The target is a bacterial protein with a domain of the ribosomal protein eL8/eL30/eS12/Gadd45 family. Its binding site is mostly helical, a hydrophobic patch surrounded by charged side chains. The binder is a nanobody, numbered sequentially rather than by an antibody scheme.

Target sequence: MSLNQKIINLLTICTRAGKTVIGFDAVCAELKLKKVFCVLLASDISPKTKKEIDFYCEKAGVNALMTPIEKEEYGKYLGKQAAVIAVCDKGFADKFRSIVSQEEILK

Starting nanobody: QVQLQESGGGLVQAGGSLRLSCKASGIIFSRYFMTWYRQAPGKERELVALITDGGVGNTVDSVKGRFTISRDNVQNTVYLEMNNLKPEDTAVYYCNADDVRSGIEYWGQGTQVTVSS

Modelled complex:
Amino acid sequence: MSLNQKIINLLTICTRAGKTVIGFDAVCAELKLKKVFCVLLASDISPKTKKEIDFYCEKAGVNALMTPIEKEEYGKYLGKQAAVIAVCDKGFADKFRSIVSQEEILK
Amino acid sequence: QVQLQESGGGLVQAGGSLRLSCKASGIIFSRYFMTWYRQAPGKERELVALITDGGVGNTVDSVKGRFTISRDNVQNTVYLEMNNLKPEDTAVYYCNADDVRSGIEYWGQGTQVTVSS
């Protein structure tokens, strides 16, 4: 199973469980409320948006995980294009970190 | 020795129901993600449902509204309730235990589900 398929499959289950927040403004609001355990970034996120989300994630002590999936691809599964997706469950976040870290080590 | 033992498979008519169980031993069950996968003949193994160590879970879209995952940490068992079964659900169903902290995974032997039209 490809990295993209692993991420999308997990994200679909996570979203169906009510544990995602989509979009820069909504994610930043959830980060301030300490309800976020990691953030997924689309591969085509603008440098400006990435700099801003990295700042808020660092301030909140939350990992921002770069993924190889573009905004449009996320949109097919989430119902709208998204550069930034918050994961609001510790267990799902741990798994997302594991998936992304294993692929980075192999490269 | 770690063991995952699936049960509850069998032959069922289309529209019917089955409940799969996977009993775990040799692990601290409450710390593991439990996942159901399936593999049809000639196809790759695919994810069906996942439930976290915290009890948060759901299924993939292809079985939405028909399958339900749950776990019982007292009985060290994960369940897959399968309703309104279709011939395309025919596969070997595998239980997977995943300790995301260590990266260690365990797999069961699988249980056959056959749905006749």

All structures here are models, so every effect on binding is a prediction rather than a measurement. Each candidate is made from, and compared with, the best design so far, called the parent.

What happens when the binder's Val56, in CDR2, goes to Ile? The replacement is predicted to destabilize the complex strongly. Valine rests against the target's Lys19, Asp89 and Phe92, whereas the isoleucine candidate cannot be placed reliably. Isoleucine adds just one carbon, so the fit here may already be snug.

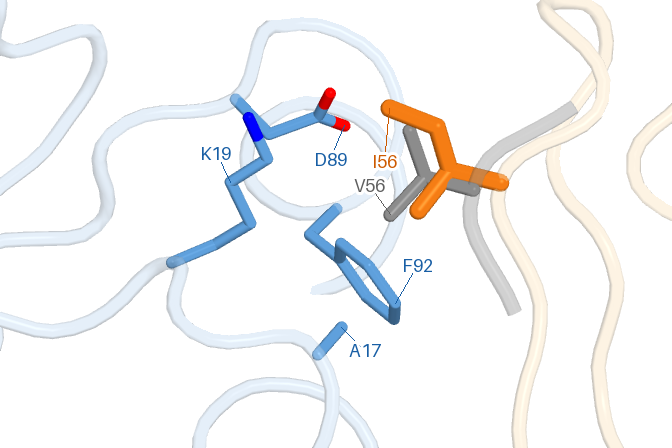
Val56 to Ile near Lys19, Asp89 and Phe92, with the old side chain gray, the new one orange and target residues blue. Throughout, dashed lines are the polar contacts of just the one model drawn; only those that persist from model to model count as bonds in the text.

How does Val100 to Phe fare in CDR3? The predicted effect is strongly negative. Valine lies against the target's Asp94 and Lys95, and with phenylalanine the binding geometry becomes uncertain. A rigid ring may be too bulky for this charged stretch of helix.

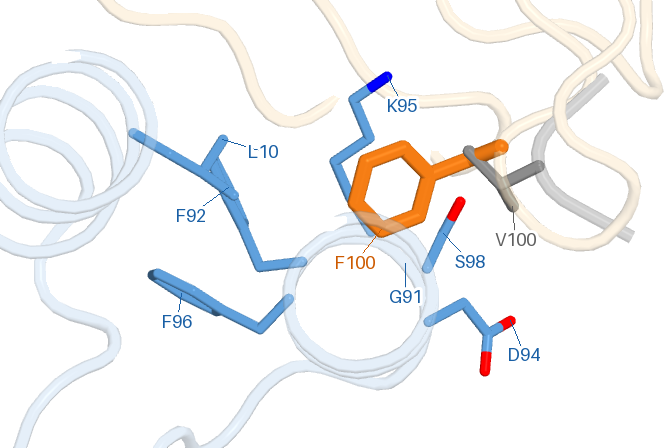
Val100 to Phe, laid onto the parent's pose near the target's Asp94 and Lys95.

What about Asp98 to Asn, also in CDR3? It is computed to be highly unfavorable. The aspartate forms a salt bridge with the target's Lys95, and the candidate has no dependable pose. Asparagine is nearly the same shape but neutral, which suggests that the charge matters.

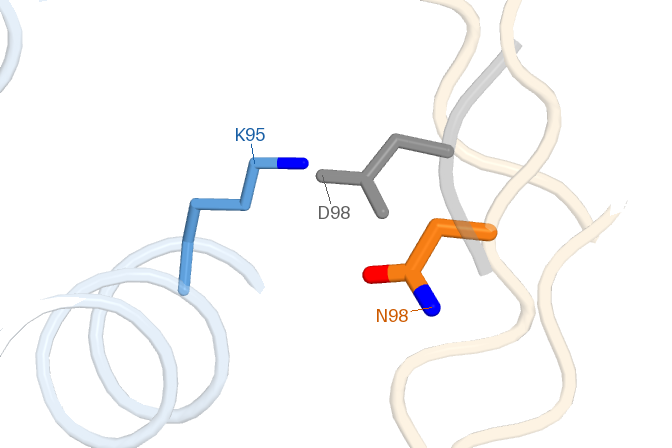
Asp98 to Asn beside the target's Lys95.

What does Phe33 to Ser do in CDR1? A large destabilization is predicted. The ring covers the target's Gly91 and Lys95, and without it no clear binding mode emerges. Glycine leaves the helix surface open to a broad, flat partner, a role that small, polar serine probably cannot fill.

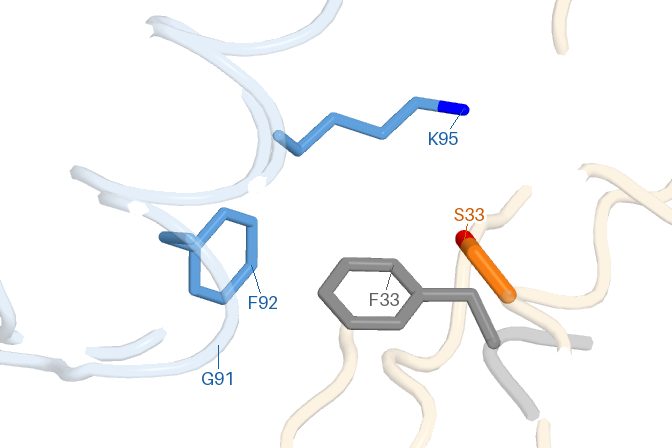
Phe33 to Ser near the target's Gly91, Phe92 and Lys95.

And Thr52 to Trp, in CDR2? This replacement is computed to be very unfavorable. Threonine sits against the target's Gly91 and Phe92, while the tryptophan candidate has no convincing placement. The chains likely approach too closely here to admit an indole ring.

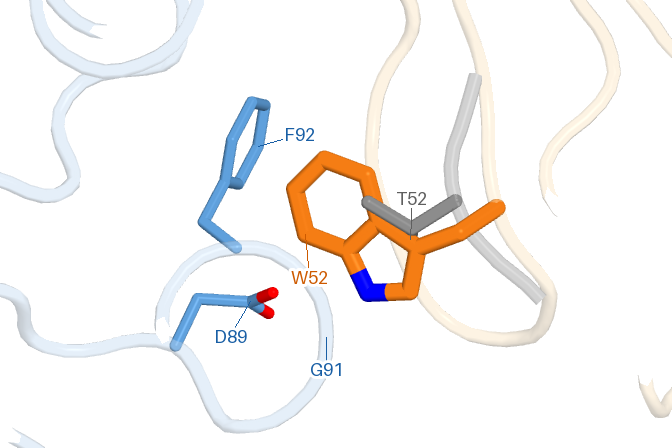
Thr52 to Trp, laid onto the parent's pose near the target's Asp89, Gly91 and Phe92.

How does CDR2 respond to Leu50 to Lys? The predicted effect is large and negative. Leucine makes a nonpolar contact with the target's Phe92, and with lysine the pose is unresolved. Putting a charge into a hydrophobic patch is a plausible cost.

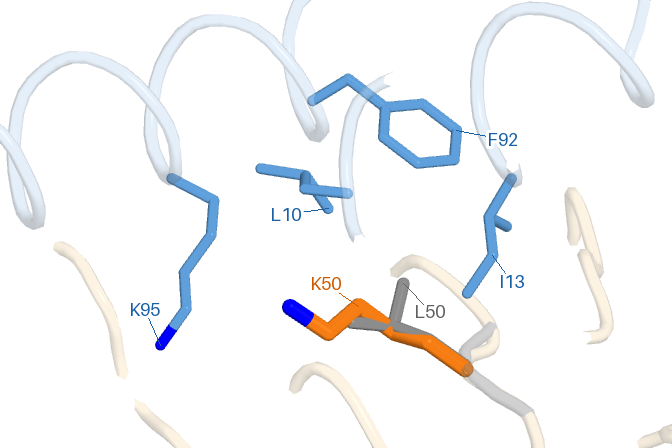
Leu50 to Lys, laid onto the parent's pose near the target's Leu10, Ile13, Phe92 and Lys95.

What if Leu50 goes to Ile instead? That is also predicted to destabilize the complex sharply, leaving no reliable model of the contact with the target's Phe92. Isoleucine is as large and as greasy as leucine but branches nearer the backbone. The position therefore seems to need leucine's shape as well as its hydrophobicity.

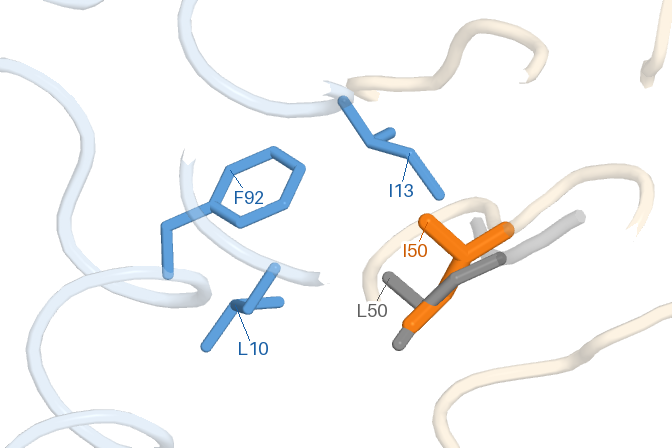
Leu50 to Ile near the target's Leu10, Ile13 and Phe92.

What comes of pairing Thr52 to Ser in CDR2 with Arg101 to Tyr in CDR3? The pair is predicted to stabilize the complex greatly and becomes the parent. Serine keeps threonine's contact with the target's Phe92 but gives up Gly91. Arginine had been close to the like charge of the target's Lys90; tyrosine removes that pairing, and its backbone hydrogen bonds to the target's Ser98.

Elsewhere, the binder's Phe33 now reaches the target's Leu10 and Phe92. The backbone of the binder's Asp99 gains a hydrogen bond to the target's Lys95, while the binder's Val100 loses touch with that lysine. Less bulk and less repulsion could each help the nanobody settle, but the credit cannot be divided between the replacements.

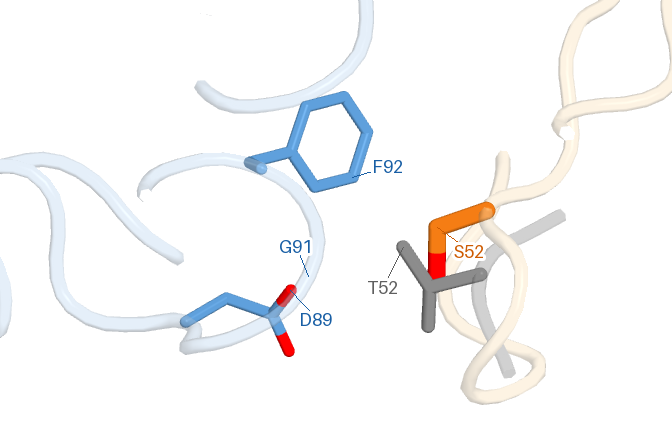
Thr52 to Ser near the target's Asp89, Gly91 and Phe92.

What is the effect of Asn58 to Ala in CDR2? It is computed to be favorable, and this candidate takes over as parent. Asparagine touched the target's Arg16 and hydrogen bonded to it, including to its backbone. Alanine gives up that bonding but nestles against both Arg16 and Ala17, and the binder's Asp61 comes into contact with Arg16. A close nonpolar fit may be worth more here than hydrogen bonds that must compete with water.

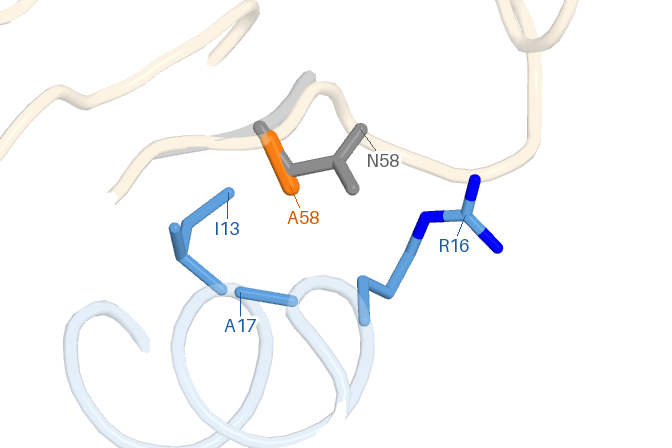
Asn58 to Ala near the target's Ile13, Arg16 and Ala17.

Back in CDR1, how does Phe33 to Val do? The prediction is strongly negative. The ring now spans the target's Leu10, Gly91, Phe92 and Lys95, and the valine candidate finds no settled position. Taken with the serine result, this suggests that the position needs reach and surface area, beyond simply being nonpolar.

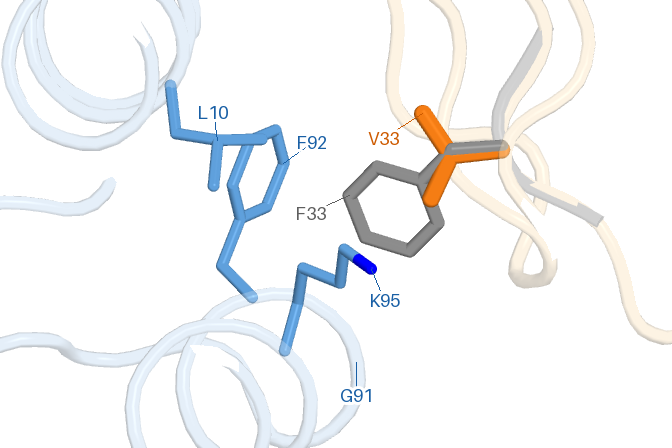
Phe33 to Val, laid onto the parent's pose near the target's Leu10, Gly91, Phe92 and Lys95.

What happens with Leu50 to Ile and Ala58 to Arg together in CDR2? The combination is computed to be highly unfavorable. In this parent, leucine meets the target's Leu10, Ile13 and Phe92, and alanine meets Arg16 and Ala17; the candidate's arrangement is uncertain. The new arginine could crowd and repel the target's Arg16, but isoleucine alone was already costly in the starting design, so arginine's share is unknown.

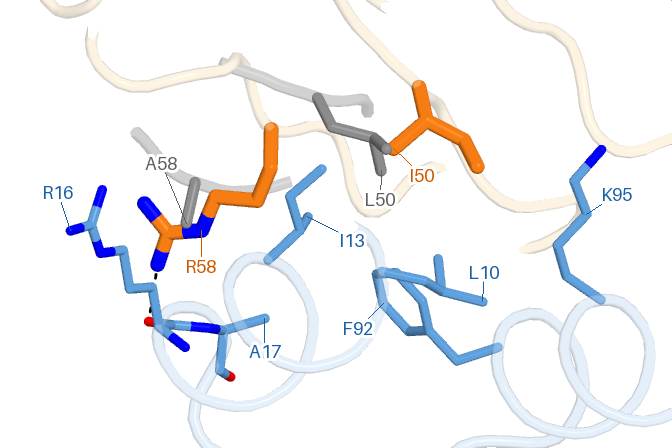
Leu50 to Ile and Ala58 to Arg near the target's Leu10, Ile13, Arg16, Ala17 and Phe92.

How do Tyr101 to Thr and Ser102 to Thr play out in CDR3? Together they are predicted to destabilize the complex substantially. In this parent, tyrosine lies against the target's Asp94 and hydrogen bonds to it, with its backbone bonded to the target's Ser98. Serine only grazes the target's Ser98 and Gln102. Both threonines merely brush Ser98.

The losses spread: the binder's Tyr37 leaves the target's Met1, its Asp99 loses the backbone bond to Lys95, and its Glu105 loses a salt bridge to Lys6. Removing the ring may loosen the whole loop, though the neighboring replacement could contribute.

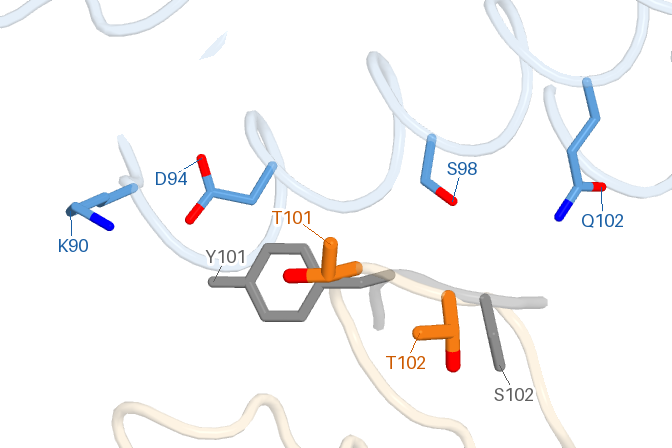
Tyr101 to Thr and Ser102 to Thr near the target's Asp94, Ser98 and Gln102.

What does Thr59 to Tyr do in CDR2? Its predicted effect is strongly negative, with no trustworthy pose. Threonine hydrogen bonds to the target's Arg16 through its backbone, which tyrosine could also do, so the contacts do not explain the result.

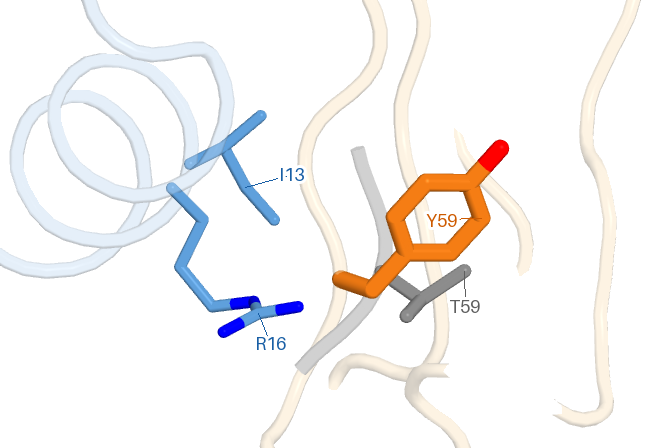
Thr59 to Tyr, laid onto the parent's pose near the target's Ile13 and Arg16.

And Tyr101 to Phe, in CDR3? The predicted effect is essentially neutral, and the parent keeps its tyrosine. Phenylalanine loses the hydrogen bond to the target's Asp94 but still lies against it, and the backbone bond to the target's Ser98 survives. The hydroxyl appears dispensable when the ring remains.

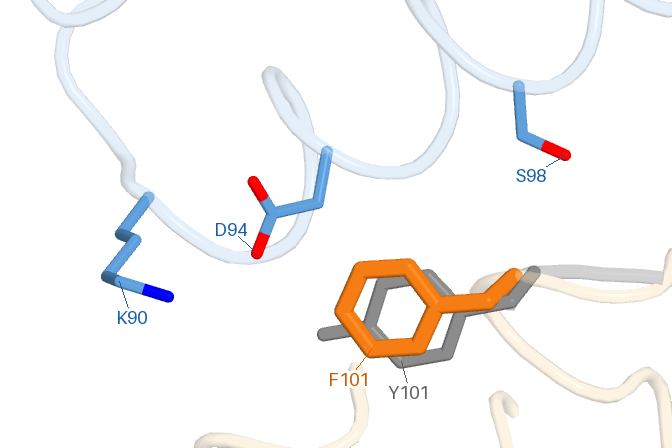
Tyr101 to Phe near the target's Lys90, Asp94 and Ser98.

How does Asp98 to Asn fare in the current parent's CDR3? Once more it is computed to be very unfavorable. Aspartate still pairs with the target's Lys95, and the neutral amide again leaves the pose in doubt. The contacts gained since the start apparently cannot make up for that charge.

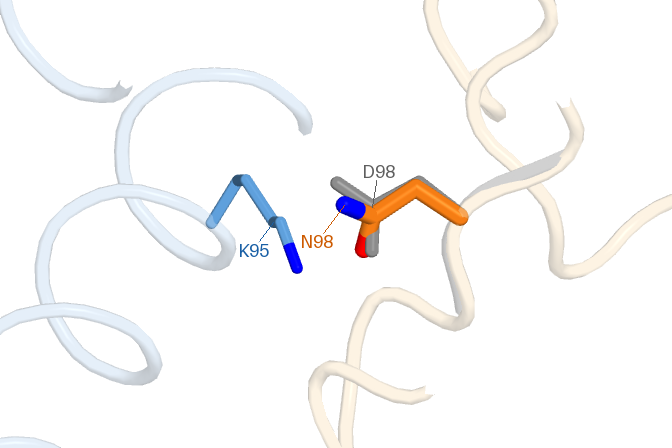
Asp98 to Asn, laid onto the parent's pose beside the target's Lys95.

What about Phe33 to Leu in CDR1 with Asp98 to His in CDR3? A large destabilization is predicted, and the nanobody cannot be positioned with confidence. The candidate removes both the ring over the target's Leu10, Gly91, Phe92 and Lys95 and the acid paired with Lys95. Earlier candidates suggest either loss could be enough, but this one cannot separate them.

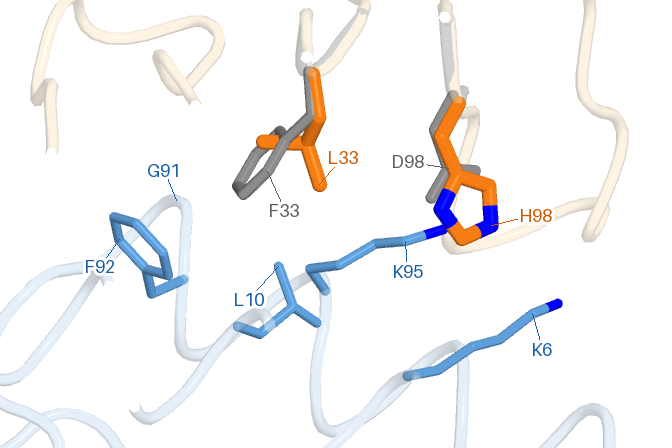
Phe33 to Leu and Asp98 to His, laid onto the parent's pose near the target's Leu10, Gly91, Phe92 and Lys95.

What follows from Gly57 to Ser in CDR2? The predicted effect is sharply negative. Glycine only skims the target's Ile13 and Ala17, yet serine yields no well-defined complex. Such faint contacts explain little; perhaps the loop needs a backbone conformation that glycine adopts most easily.

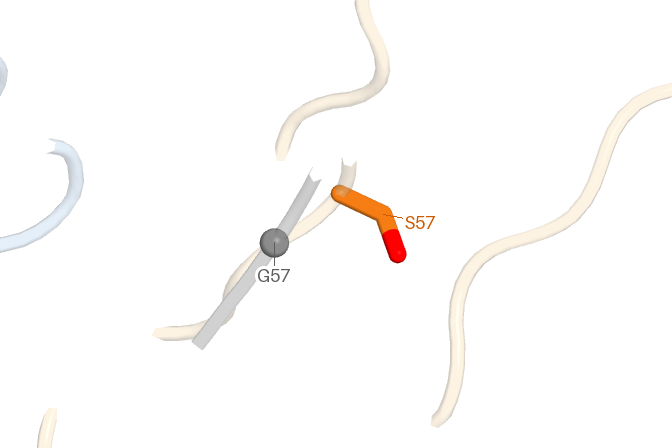
Close-up of the binder's Gly57 to Ser replacement.

How does CDR3 take Asp99 to Pro? The replacement is predicted to stabilize the complex and is carried forward. Proline keeps the backbone hydrogen bond that aspartate made to the target's Lys95. Meanwhile the binder's Asp61 stops packing against the target's Arg16, and its Tyr101 loses the backbone bond to the target's Ser98. The contacts do not account for the gain, though proline may stiffen the loop in a useful shape.

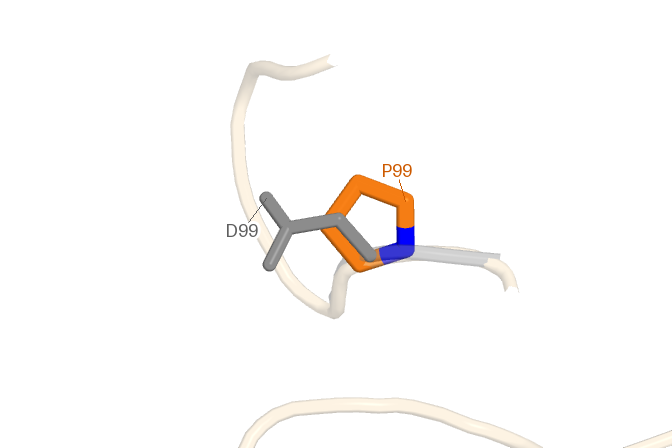
Close-up of the binder's Asp99 to Pro replacement.

That candidate is the best overall, carrying Thr52 to Ser, Asn58 to Ala, Asp99 to Pro and Arg101 to Tyr. It is computed to be far more favorable than the start, with a confidently modeled interface.

Final nanobody: QVQLQESGGGLVQAGGSLRLSCKASGIIFSRYFMTWYRQAPGKERELVALISDGGVGATVDSVKGRFTISRDNVQNTVYLEMNNLKPEDTAVYYCNADPVYSGIEYWGQGTQVTVSS

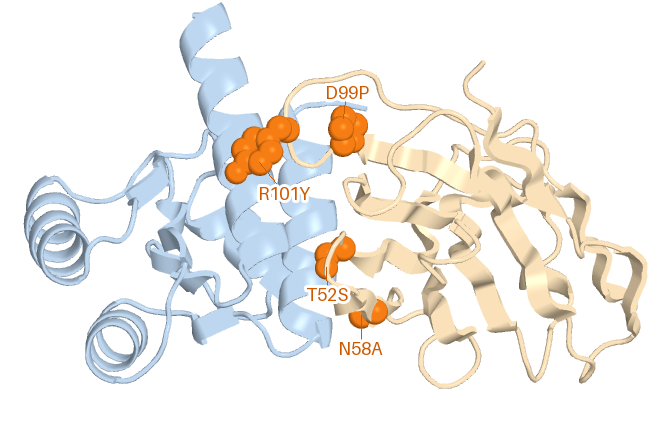
The final complex, with the target pale blue, the binder pale orange and side chains that differ from the start as orange spheres.

For this target, the predictions favor a closely fitted hydrophobic center. The binder's Phe33 and Leu50 cover the target's Leu10 and Phe92, with framework Leu47 joining Leu50 at the target's Ile13. Keep the aromatic ring at 33 and leucine's shape at 50. Around them, CDR2 does best with compact residues: Ser52, Val56, Gly57, Ala58 and Thr59.

At the rim, the predictions favor acids facing the target's basic residues. The binder's Asp98 has the strongest support, bridging to the target's Lys6 and Lys95 in the final model. The binder's Glu105 and Asp61 also pair with the target's Lys6 and Arg16, respectively, though neither was varied. The rest of the CDR3 contact suits proline at 99, valine at 100 and an aromatic ring at 101 against the target's Asp94.

The models argue against neutralizing binder position 98, shrinking 33, putting a charge or an early branch at 50, and adding bulk at 52, 56, 57, 59 or 100. More tentatively, they also discourage positive charge facing the target's Arg16 or Lys90.